# Fitting a nanobody to the surface of O13800

The nanobody covers a patch of its target, UniProt O13800, where a strand with an exposed backbone edge lies beside a helix. Hydrophobic side chains cluster around the strand, while the helix presents several acidic and polar ones.

Target sequence: MNQVTQFSGNSANLMLYWILKSYYSRFDRIMWIDTLGTFNPAALPLPCLEKTMLVRSFDAQGLKDAVDELESNLKSSEDQAYALCIDSFSNPIGLLMAQGNISFAHAFMMTLGRKCRILTRKFRLAVYLSTSLVYIKQLHLSKPALGNSWPFCLDHSYILEDQQHNKCLVHCNQSRKDLLGCSQLFLLLKGSFTHEYLTIDFYNGTPVSVSSKLHVSPSLYHSSTLNSPS

Starting nanobody: DVQLVESGGGLVQPGGSLRLSCAASGFTFSSYAVGWFRQAPGKEREFIGAITSRGSTKWYAVSEWGRFTISRDNSKNTLYLQMNSLRPEDTAVYYCAAKYGLQLGDYEDYDYWGQGTLVTVSS

Modelled complex:
């Protein structure tokens, strides 16, 4: 709650469904922004769907318009808890960048990210968003898309690495809590995650309890990524 | 005069499809967000979905997900609702509405309303 959390990787949208399936009873309203046209209501319980507004938009302006509508709803319903899910945030921004004005696209992205962050501080709002990974050949690692400035809009960033045998490693890439560098191994069952080792409260963005040893992740991601000079 | 005129309603069998149209006149259609609502007998009017003035963003109440699709053609001043896999519970009067700006709310936030078209889903 009151935080912006990013999930990056091929299974990032499945984590968004898992979060809603796990926490929908803690939210009064849910907005799902679908920028890929891939929203699957079968992944969510009926009580969750009944409090969910679907926004389908394939461009960056539509994403901004949806966030502006959310702000209006938050002002009129100050005691209600909201979840905002964006699947994916990186797709419409990438399309805007492909139109050739990269400086405008970057400014648009940062303005929107800062707005999401401000809304989580003013209202009872949790923001969960998905982004793609990009491979950085010179560093021999994958990192979340959208460049070096984008992480300043986030409270938490998790990288999802698909494993063999229906497993997914969830590595904490960035956290304002004591979760940085922690990893969880999830069992991906029937297109949904199942906890195996560590409980992270993605509603509050804190460890609730650590009852099992974290799975050691590859040296794919570093705690110093946010401090690297560009 | 501003007019919104729905058409395409009628009797359809369960599992069938209908395409509703809403013809707009008397205002700059391309400057308005437009949406669909329905009201079953004895029930409150409920939101189905809306589409922004540019057509780039669509909003849906998820309970109709996968069955209903909203579209618009600004060159024809027309809003559409494609309804598939119809059920008896979809029996209602269907209304189009237009609103200046982007905010989505209850029916009291819409500036203009059509008279409605009846859809009956029955064997």
């Amino acid at each position: 709650m009151n935080q912006v959390t990013q999930f990056s990787g091929n299974s990032a949208n499945l984590m968004l469904y898992w979060i809603l399936k796990s926490y929908y009873s803690r939210f009064d309203r849910i907005m799902w922004i679908d920028t890929l046209g891939t929203f699957n209501p079968a992944a969510l319980p009926l009580p969750c769907l009944e409090k969910t507004m679907l926004v389908r938009s394939f461009d960056a302006q539509g994403l901004k318009d949806a966030v502006d509508e959310l702000e209006s709803n938050l002002k009129s319903s100050e005691d209600q808890a909201y979840a905002l899910c964006i699947d994916s945030f990186s797709n419409p921004i990438g399309l805007l960048m492909a139109q050739g004005n990269i400086s405008f696209a970057h400014a648009f992205m940062m303005t929107l990210g800062r707005k999401c962050r401000i809304l989580t501080r003013k209202f009872r709002l949790a923001v969960y968003l998905s982004t793609s990974l990009v491979y950085i050949k010179q560093l021999h690692l994958s990192k979340p898309a959208l460049g070096n400035s984008w992480p300043f809009c986030l409270d938490h960033s998790y990288i999802l690495e698909d494993q063999q045998h229906n497993k997914c490693l969830v590595h904490c890439n960035q956290s304002r809590k004591d979760l940085l560098g922690c990893s969880q191994l999830f069992l991906l069952l029937k297109g949904s995650f199942t906890h195996e080792y560590l409980t992270i409260d993605f509603y509050n963005g804190t460890p609730v309890s650590v009852s099992s040893k974290l799975h050691v992740s590859p040296s794919l991601y570093h705690s110093s990524t946010l401090n690297s000079p560009s | 005069d501003v007019q919104l005129v729905e058409s395409g309603g009628g009797l359809v069998q369960p599992g069938g499809s209908l395409r509703l149209s809403c013809a707009a006149s008397g205002f700059t259609f391309s400057s308005y967000a437009v949406g669909w609502f329905r009201q079953a007998p004895g029930k409150e009017r409920e939101f189905i979905g809306a589409i922004t003035s540019r057509g780039s963003t669509k909003w849906y109440a998820v309970s109709e997900w996968g069955r209903f699709t909203i579209s618009r053609d600004n060159s024809k001043n027309t809003l559409y609702l494609q309804m598939n896999s119809l059920r008896p519970e979809d029996t209602a009067v269907y209304y189009c509405a237009a609103k200046y700006g982007l905010q989505l709310g209850d029916y009291e936030d819409y500036d203009y309303w059509g008279q409605g078209t009846l859809v009956t889903v029955s064997s």

Numbering runs sequentially along each chain, without an antibody scheme. At the start, binder Lys58 and Tyr60 form backbone hydrogen bonds with the target strand, framework residues Val62 and Trp65 cover nearby hydrophobic side chains, and CDR3 meets the helix.

All structures here are predicted, and every binding outcome is computed from them rather than measured. Each design modifies the best one so far, called the working design.

## 1. W59K and G105F

What happens when W59K in CDR2 is paired with G105F in CDR3?

The pair is expected to hurt, so the starting nanobody remains the working design. Binder Trp59 rests against target Met31, Met53, Val55, Ala66 and Glu69, while Gly105 has no stable partner. The variant cannot be placed reliably on the target, leaving its contacts unknown. Lysine may suit this largely hydrophobic site poorly, but either substitution could be responsible.

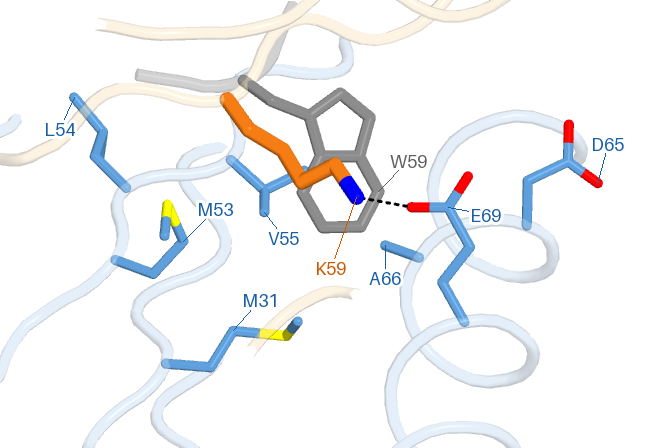
W59K near target Met53, Val55, Ala66 and Glu69, with the old side chain gray, the new one orange and target residues blue. Dashes in these pictures mark polar contacts in a single prediction; some don't hold up in repeat predictions, and the text doesn't count them.

## 2. K58E and G105M

How does the binder fare with K58E in CDR2 and G105M in CDR3?

These substitutions are expected to help, and both enter the working design. Binder Glu58 keeps the backbone hydrogen bond to target Arg56 and adds a salt bridge that lysine cannot make. Met105 reaches target Met53, giving a hydrophobic contact that glycine lacks. The backbone of binder Gln103 also gains a hydrogen bond to target Glu69. Both substitutions make chemical sense, though their contributions cannot be separated.

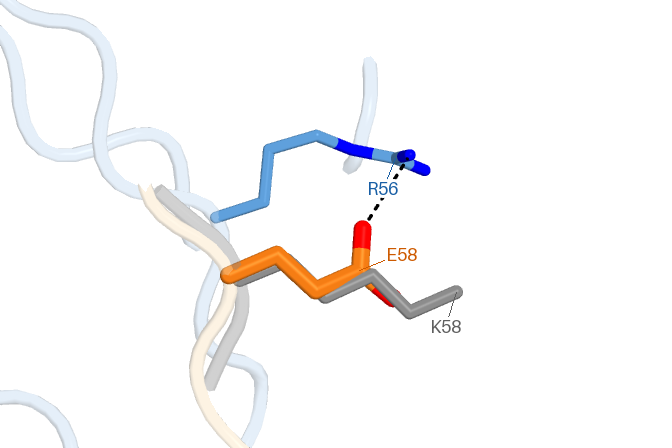
K58E beside target Arg56.

## 3. R54S

What does R54S in CDR2 do?

It is expected to hurt, though with some doubt, and is set aside. Binder Arg54 forms salt bridges with target Asp59 and Asp65 and leans on Gln61, whereas serine only grazes Asp65. Losing a positive charge among these acids may outweigh the new hydrogen bonds made by binder Ser56 and Thr57.

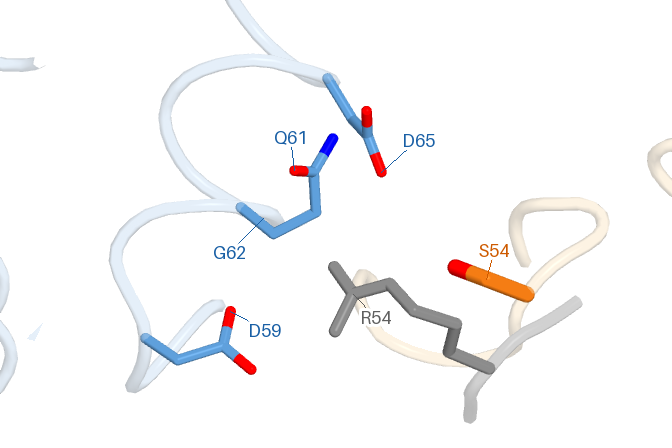
R54S with target Asp59, Gln61, Gly62 and Asp65.

## 4. S56L

How does S56L, a larger side chain in CDR2, affect the design?

Little change is expected, and the working design keeps serine. Binder Ser56 skims the target from Arg56 to Asp59, while leucine settles against Asp59. Meanwhile, binder Arg54 loses its salt bridge to target Asp65, so gains and losses may cancel.

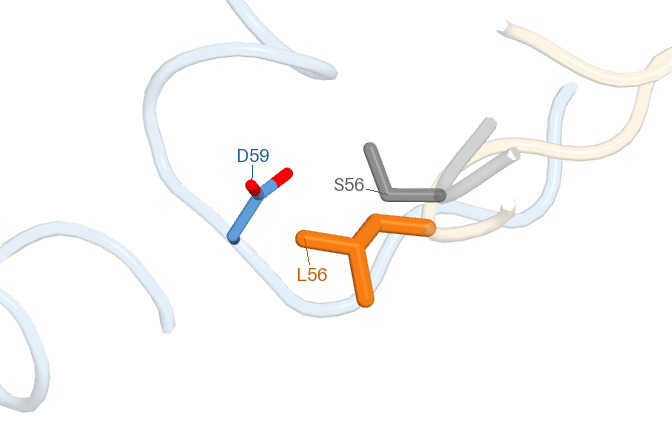
S56L next to target Asp59.

## 5. Q103H

What follows from Q103H in CDR3?

Histidine is expected neither to help nor to hurt, and is not adopted. Like glutamine, it bonds to target Glu69 through the backbone and both touches and hydrogen-bonds to Ser72. These preserved contacts fit the outcome, although binder Arg54 loses its salt bridge to target Asp59.

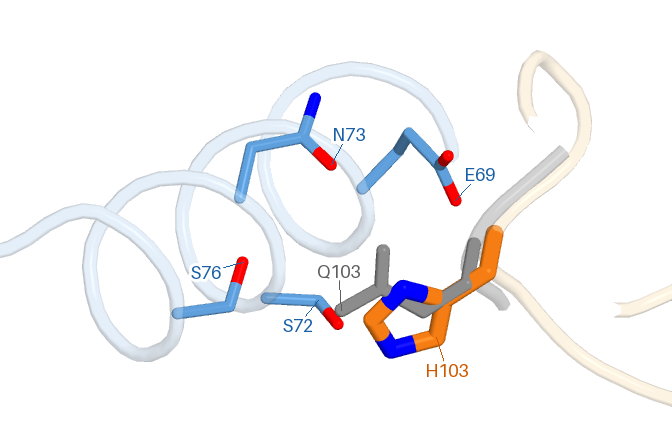
Q103H with target Glu69, Ser72, Asn73 and Ser76.

## 6. Q103R

How does Q103R compare at the same position?

Arginine is expected to help slightly and joins the working design. It makes the same contacts with target Glu69 and Ser72 as glutamine, so these do not explain the gain. A positive charge near the acidic helix is one possible reason.

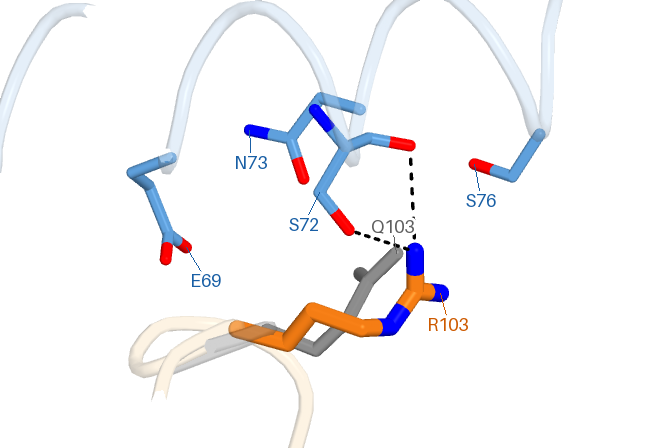
Q103R facing target Glu69, Ser72, Asn73 and Ser76.

## 7. R103N

What if R103N puts a short, neutral side chain there?

Predicted binding stays about level, and Arg103 remains. Asparagine preserves the hydrogen bonds to target Glu69 and Ser72 but no longer nestles against Ser72, which binder Leu102 now touches. Elsewhere, binder Glu58 loses its salt bridge to target Arg56. Any benefit from charge at position 103 appears small.

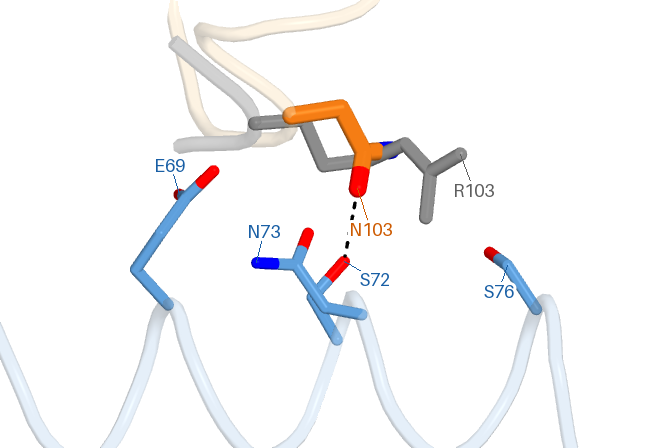
R103N alongside target Glu69, Ser72, Asn73 and Ser76.

## 8. W59F

What comes of W59F, which exchanges one aromatic side chain for another in CDR2?

This substitution is expected to help greatly and is carried forward. Both rings contact target Val55, Ala66 and Glu69, but phenylalanine trades Met31 for Met53. Binder Thr57 gains a hydrogen bond to target Asp65, while binder Tyr60 loses its packing against target Leu54. The smaller ring plausibly fits better between strand and helix, letting neighboring residues settle.

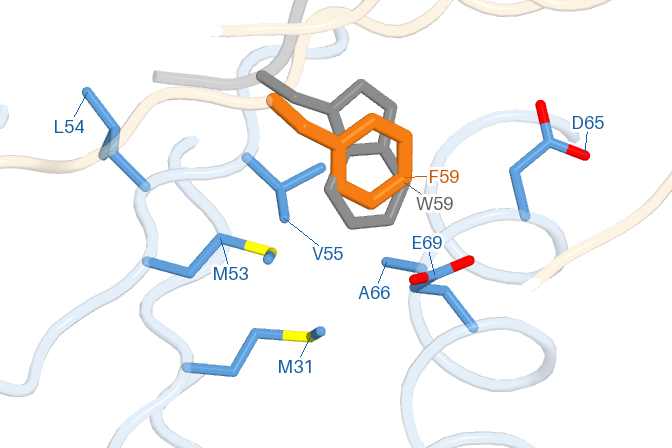
W59F among target Met31, Met53, Val55, Ala66 and Glu69.

## 9. L102S and R103K

Where do L102S and R103K together leave the binder?

They are expected to make little difference, and neither is kept. Binder Leu102 lies against target Asp68 and Ser72, whereas serine only brushes Glu69 and Ser72. Lys103 reproduces arginine's backbone bond to Glu69 and its contact with Ser72. This part of CDR3 seems able to manage without leucine's bulk.

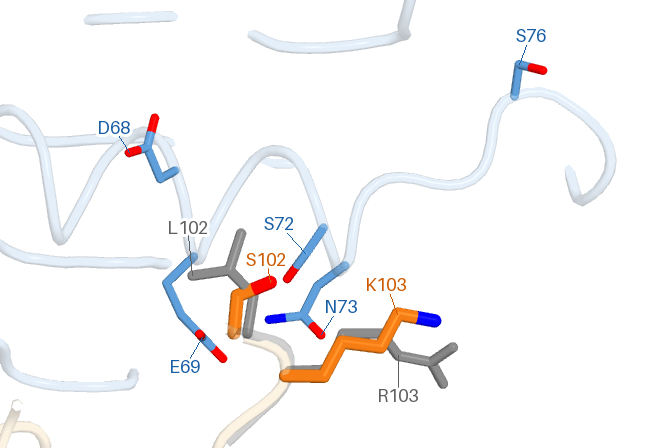
L102S and R103K near target Asp68, Glu69, Ser72 and Ser76.

## 10. F59D and L102S

What is the effect of combining F59D with L102S?

The combination is expected to hurt badly, so the working design stands. No dependable binding arrangement emerges to compare with the contacts of binder Phe59 and Leu102. Since design 9 tolerates L102S, suspicion falls on F59D, although it is not tested alone. Aspartate would replace a ring lying against target Met53, Val55 and Ala66 with a negative charge near Glu69.

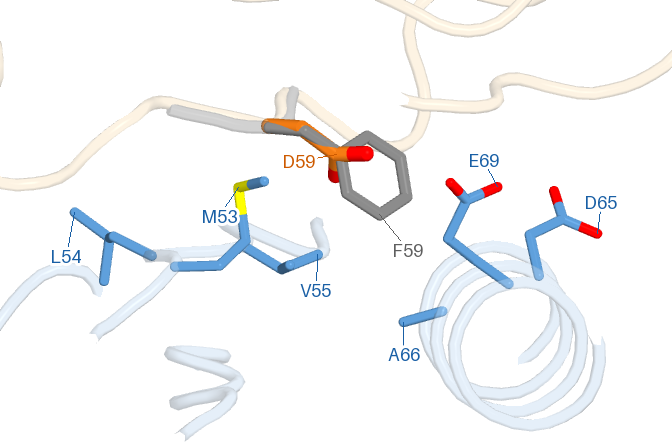
F59D with target Met53, Val55, Asp65, Ala66 and Glu69.

## 11. T52H and E58T

How does the design respond to T52H and E58T in CDR2?

The expected effect is roughly neutral, and binder Thr52 and Glu58 stay. Histidine touches target Asp65 just as threonine does. Binder Thr58 gives up the salt bridge to target Arg56 but retains the backbone hydrogen bond. The salt bridge therefore looks dispensable, unless histidine compensates for it.

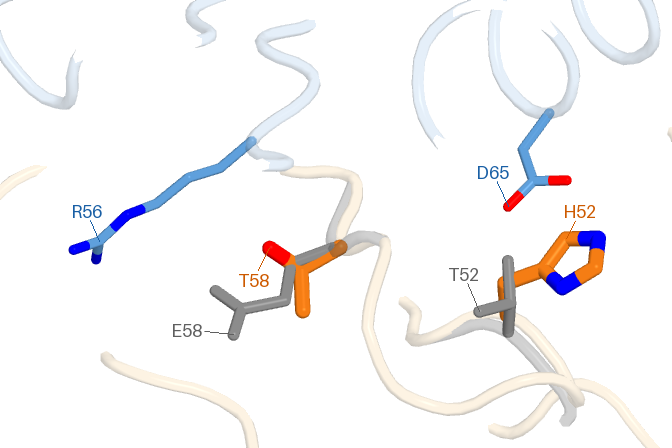
T52H and E58T with target Arg56 and Asp65.

## 12. L102T and D106Y

What do L102T and D106Y do in CDR3?

Together they are expected to help a little, and the working design takes both. Binder Thr102 keeps leucine's contact with target Asp68, adds Glu69 and hydrogen-bonds to Ser72, as suits a polar helix face. Binder Asp106 has no lasting contact, and tyrosine only just reaches target Arg29 and Asn73. Binder Arg103 also gains a hydrogen bond to target Ser76. The added bonds may explain the gain, but neither substitution can claim it alone.

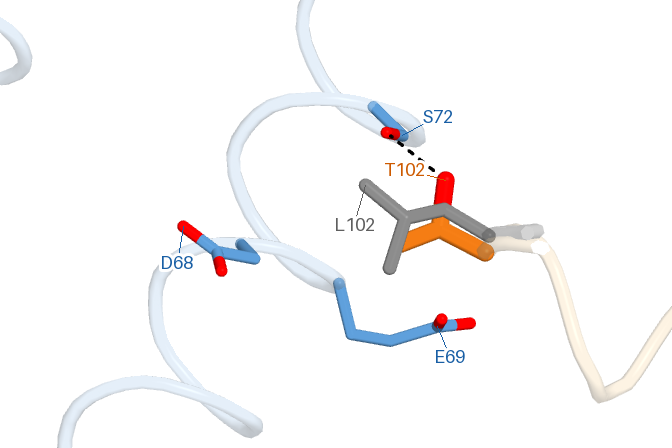
L102T beside target Asp68, Glu69 and Ser72.

## 13. F59W

With CDR3 altered, what does F59W do?

Restoring tryptophan is expected to hurt greatly, so Phe59 stays. The larger ring still meets target Val55, Ala66 and Glu69, but exchanges Met53 for Asp65. Nearby contacts rearrange, with binder Thr52 leaving target Asp65 and binder Thr57 leaving target Gly62, while others form. As in design 8, the site appears better sized for phenylalanine.

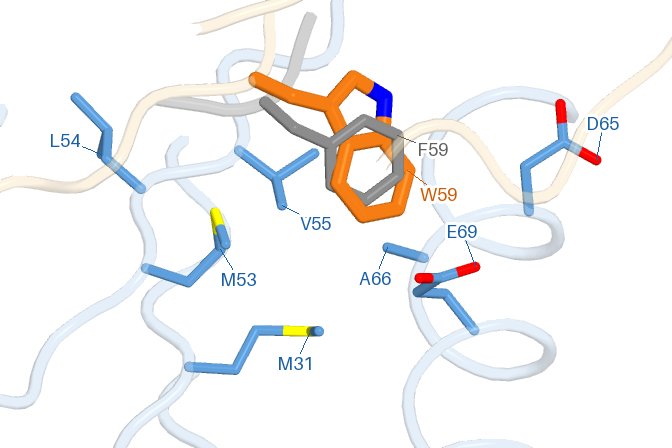
F59W among target Met53, Val55, Asp65, Ala66 and Glu69.

## 14. L104N and M105R

What results from L104N and M105R in CDR3?

This pair is expected to hurt severely and is dropped. Binder Asn104 keeps the backbone bond to target Glu69 but loses leucine's packing there. Arg105 abandons methionine's partner, target Met53, for Glu69. Binder Tyr106 moves onto Met53, yet several CDR2 contacts disappear. Losing two hydrophobic side chains may unsettle the fit, though their separate effects are unknown.

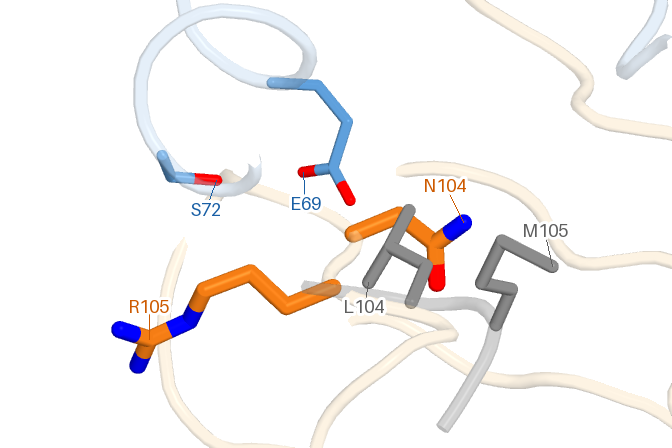
L104N and M105R near target Glu69 and Ser72, with the old binder overlaid on the new pose.

## What this target wants from a binder

Design 12 is the best overall, with predicted binding far better than the start. It carries K58E, W59F, L102T, Q103R, G105M and D106Y.

Its sequence: DVQLVESGGGLVQPGGSLRLSCAASGFTFSSYAVGWFRQAPGKEREFIGAITSRGSTEFYAVSEWGRFTISRDNSKNTLYLQMNSLRPEDTAVYYCAAKYGTRLMYYEDYDYWGQGTLVTVSS

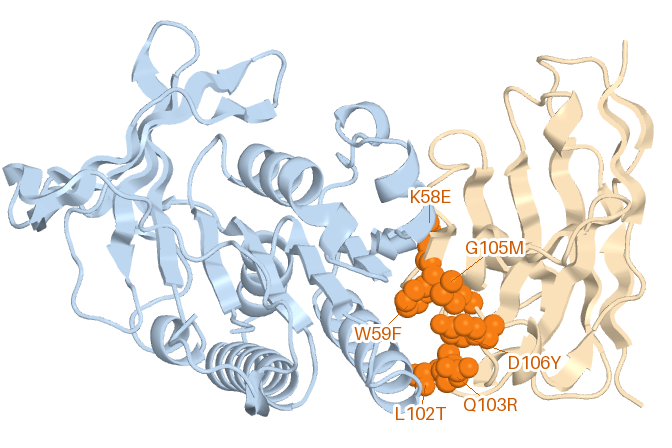
The whole final complex, with the target pale blue, the binder pale orange and side chains that differ from the start as orange spheres.

The predictions most clearly favor phenylalanine at binder position 59, against target Met53, Val55, Ala66 and Glu69. Around it, binder residues 58, 60 and 62 pair their backbones with target Arg56, Leu54 and Thr52. Framework Val62 and Trp65 cover the hydrophobic patch around target Phe39, though neither is varied here.

In CDR3, the predictions favor keeping hydrophobic Leu104 and Met105 against target Glu69 and Met53, respectively. Positions 102 and 103 accept several polar side chains, with a slight edge for Arg103 and for Thr102 together with Tyr106. In CDR2, Arg54 is probably worth retaining, although its salt bridges are absent from the final model, while positions 52, 56 and 58 appear more tolerant.

The predictions disfavor tryptophan at position 59, the combinations that put a charge there, and making positions 104 and 105 polar together.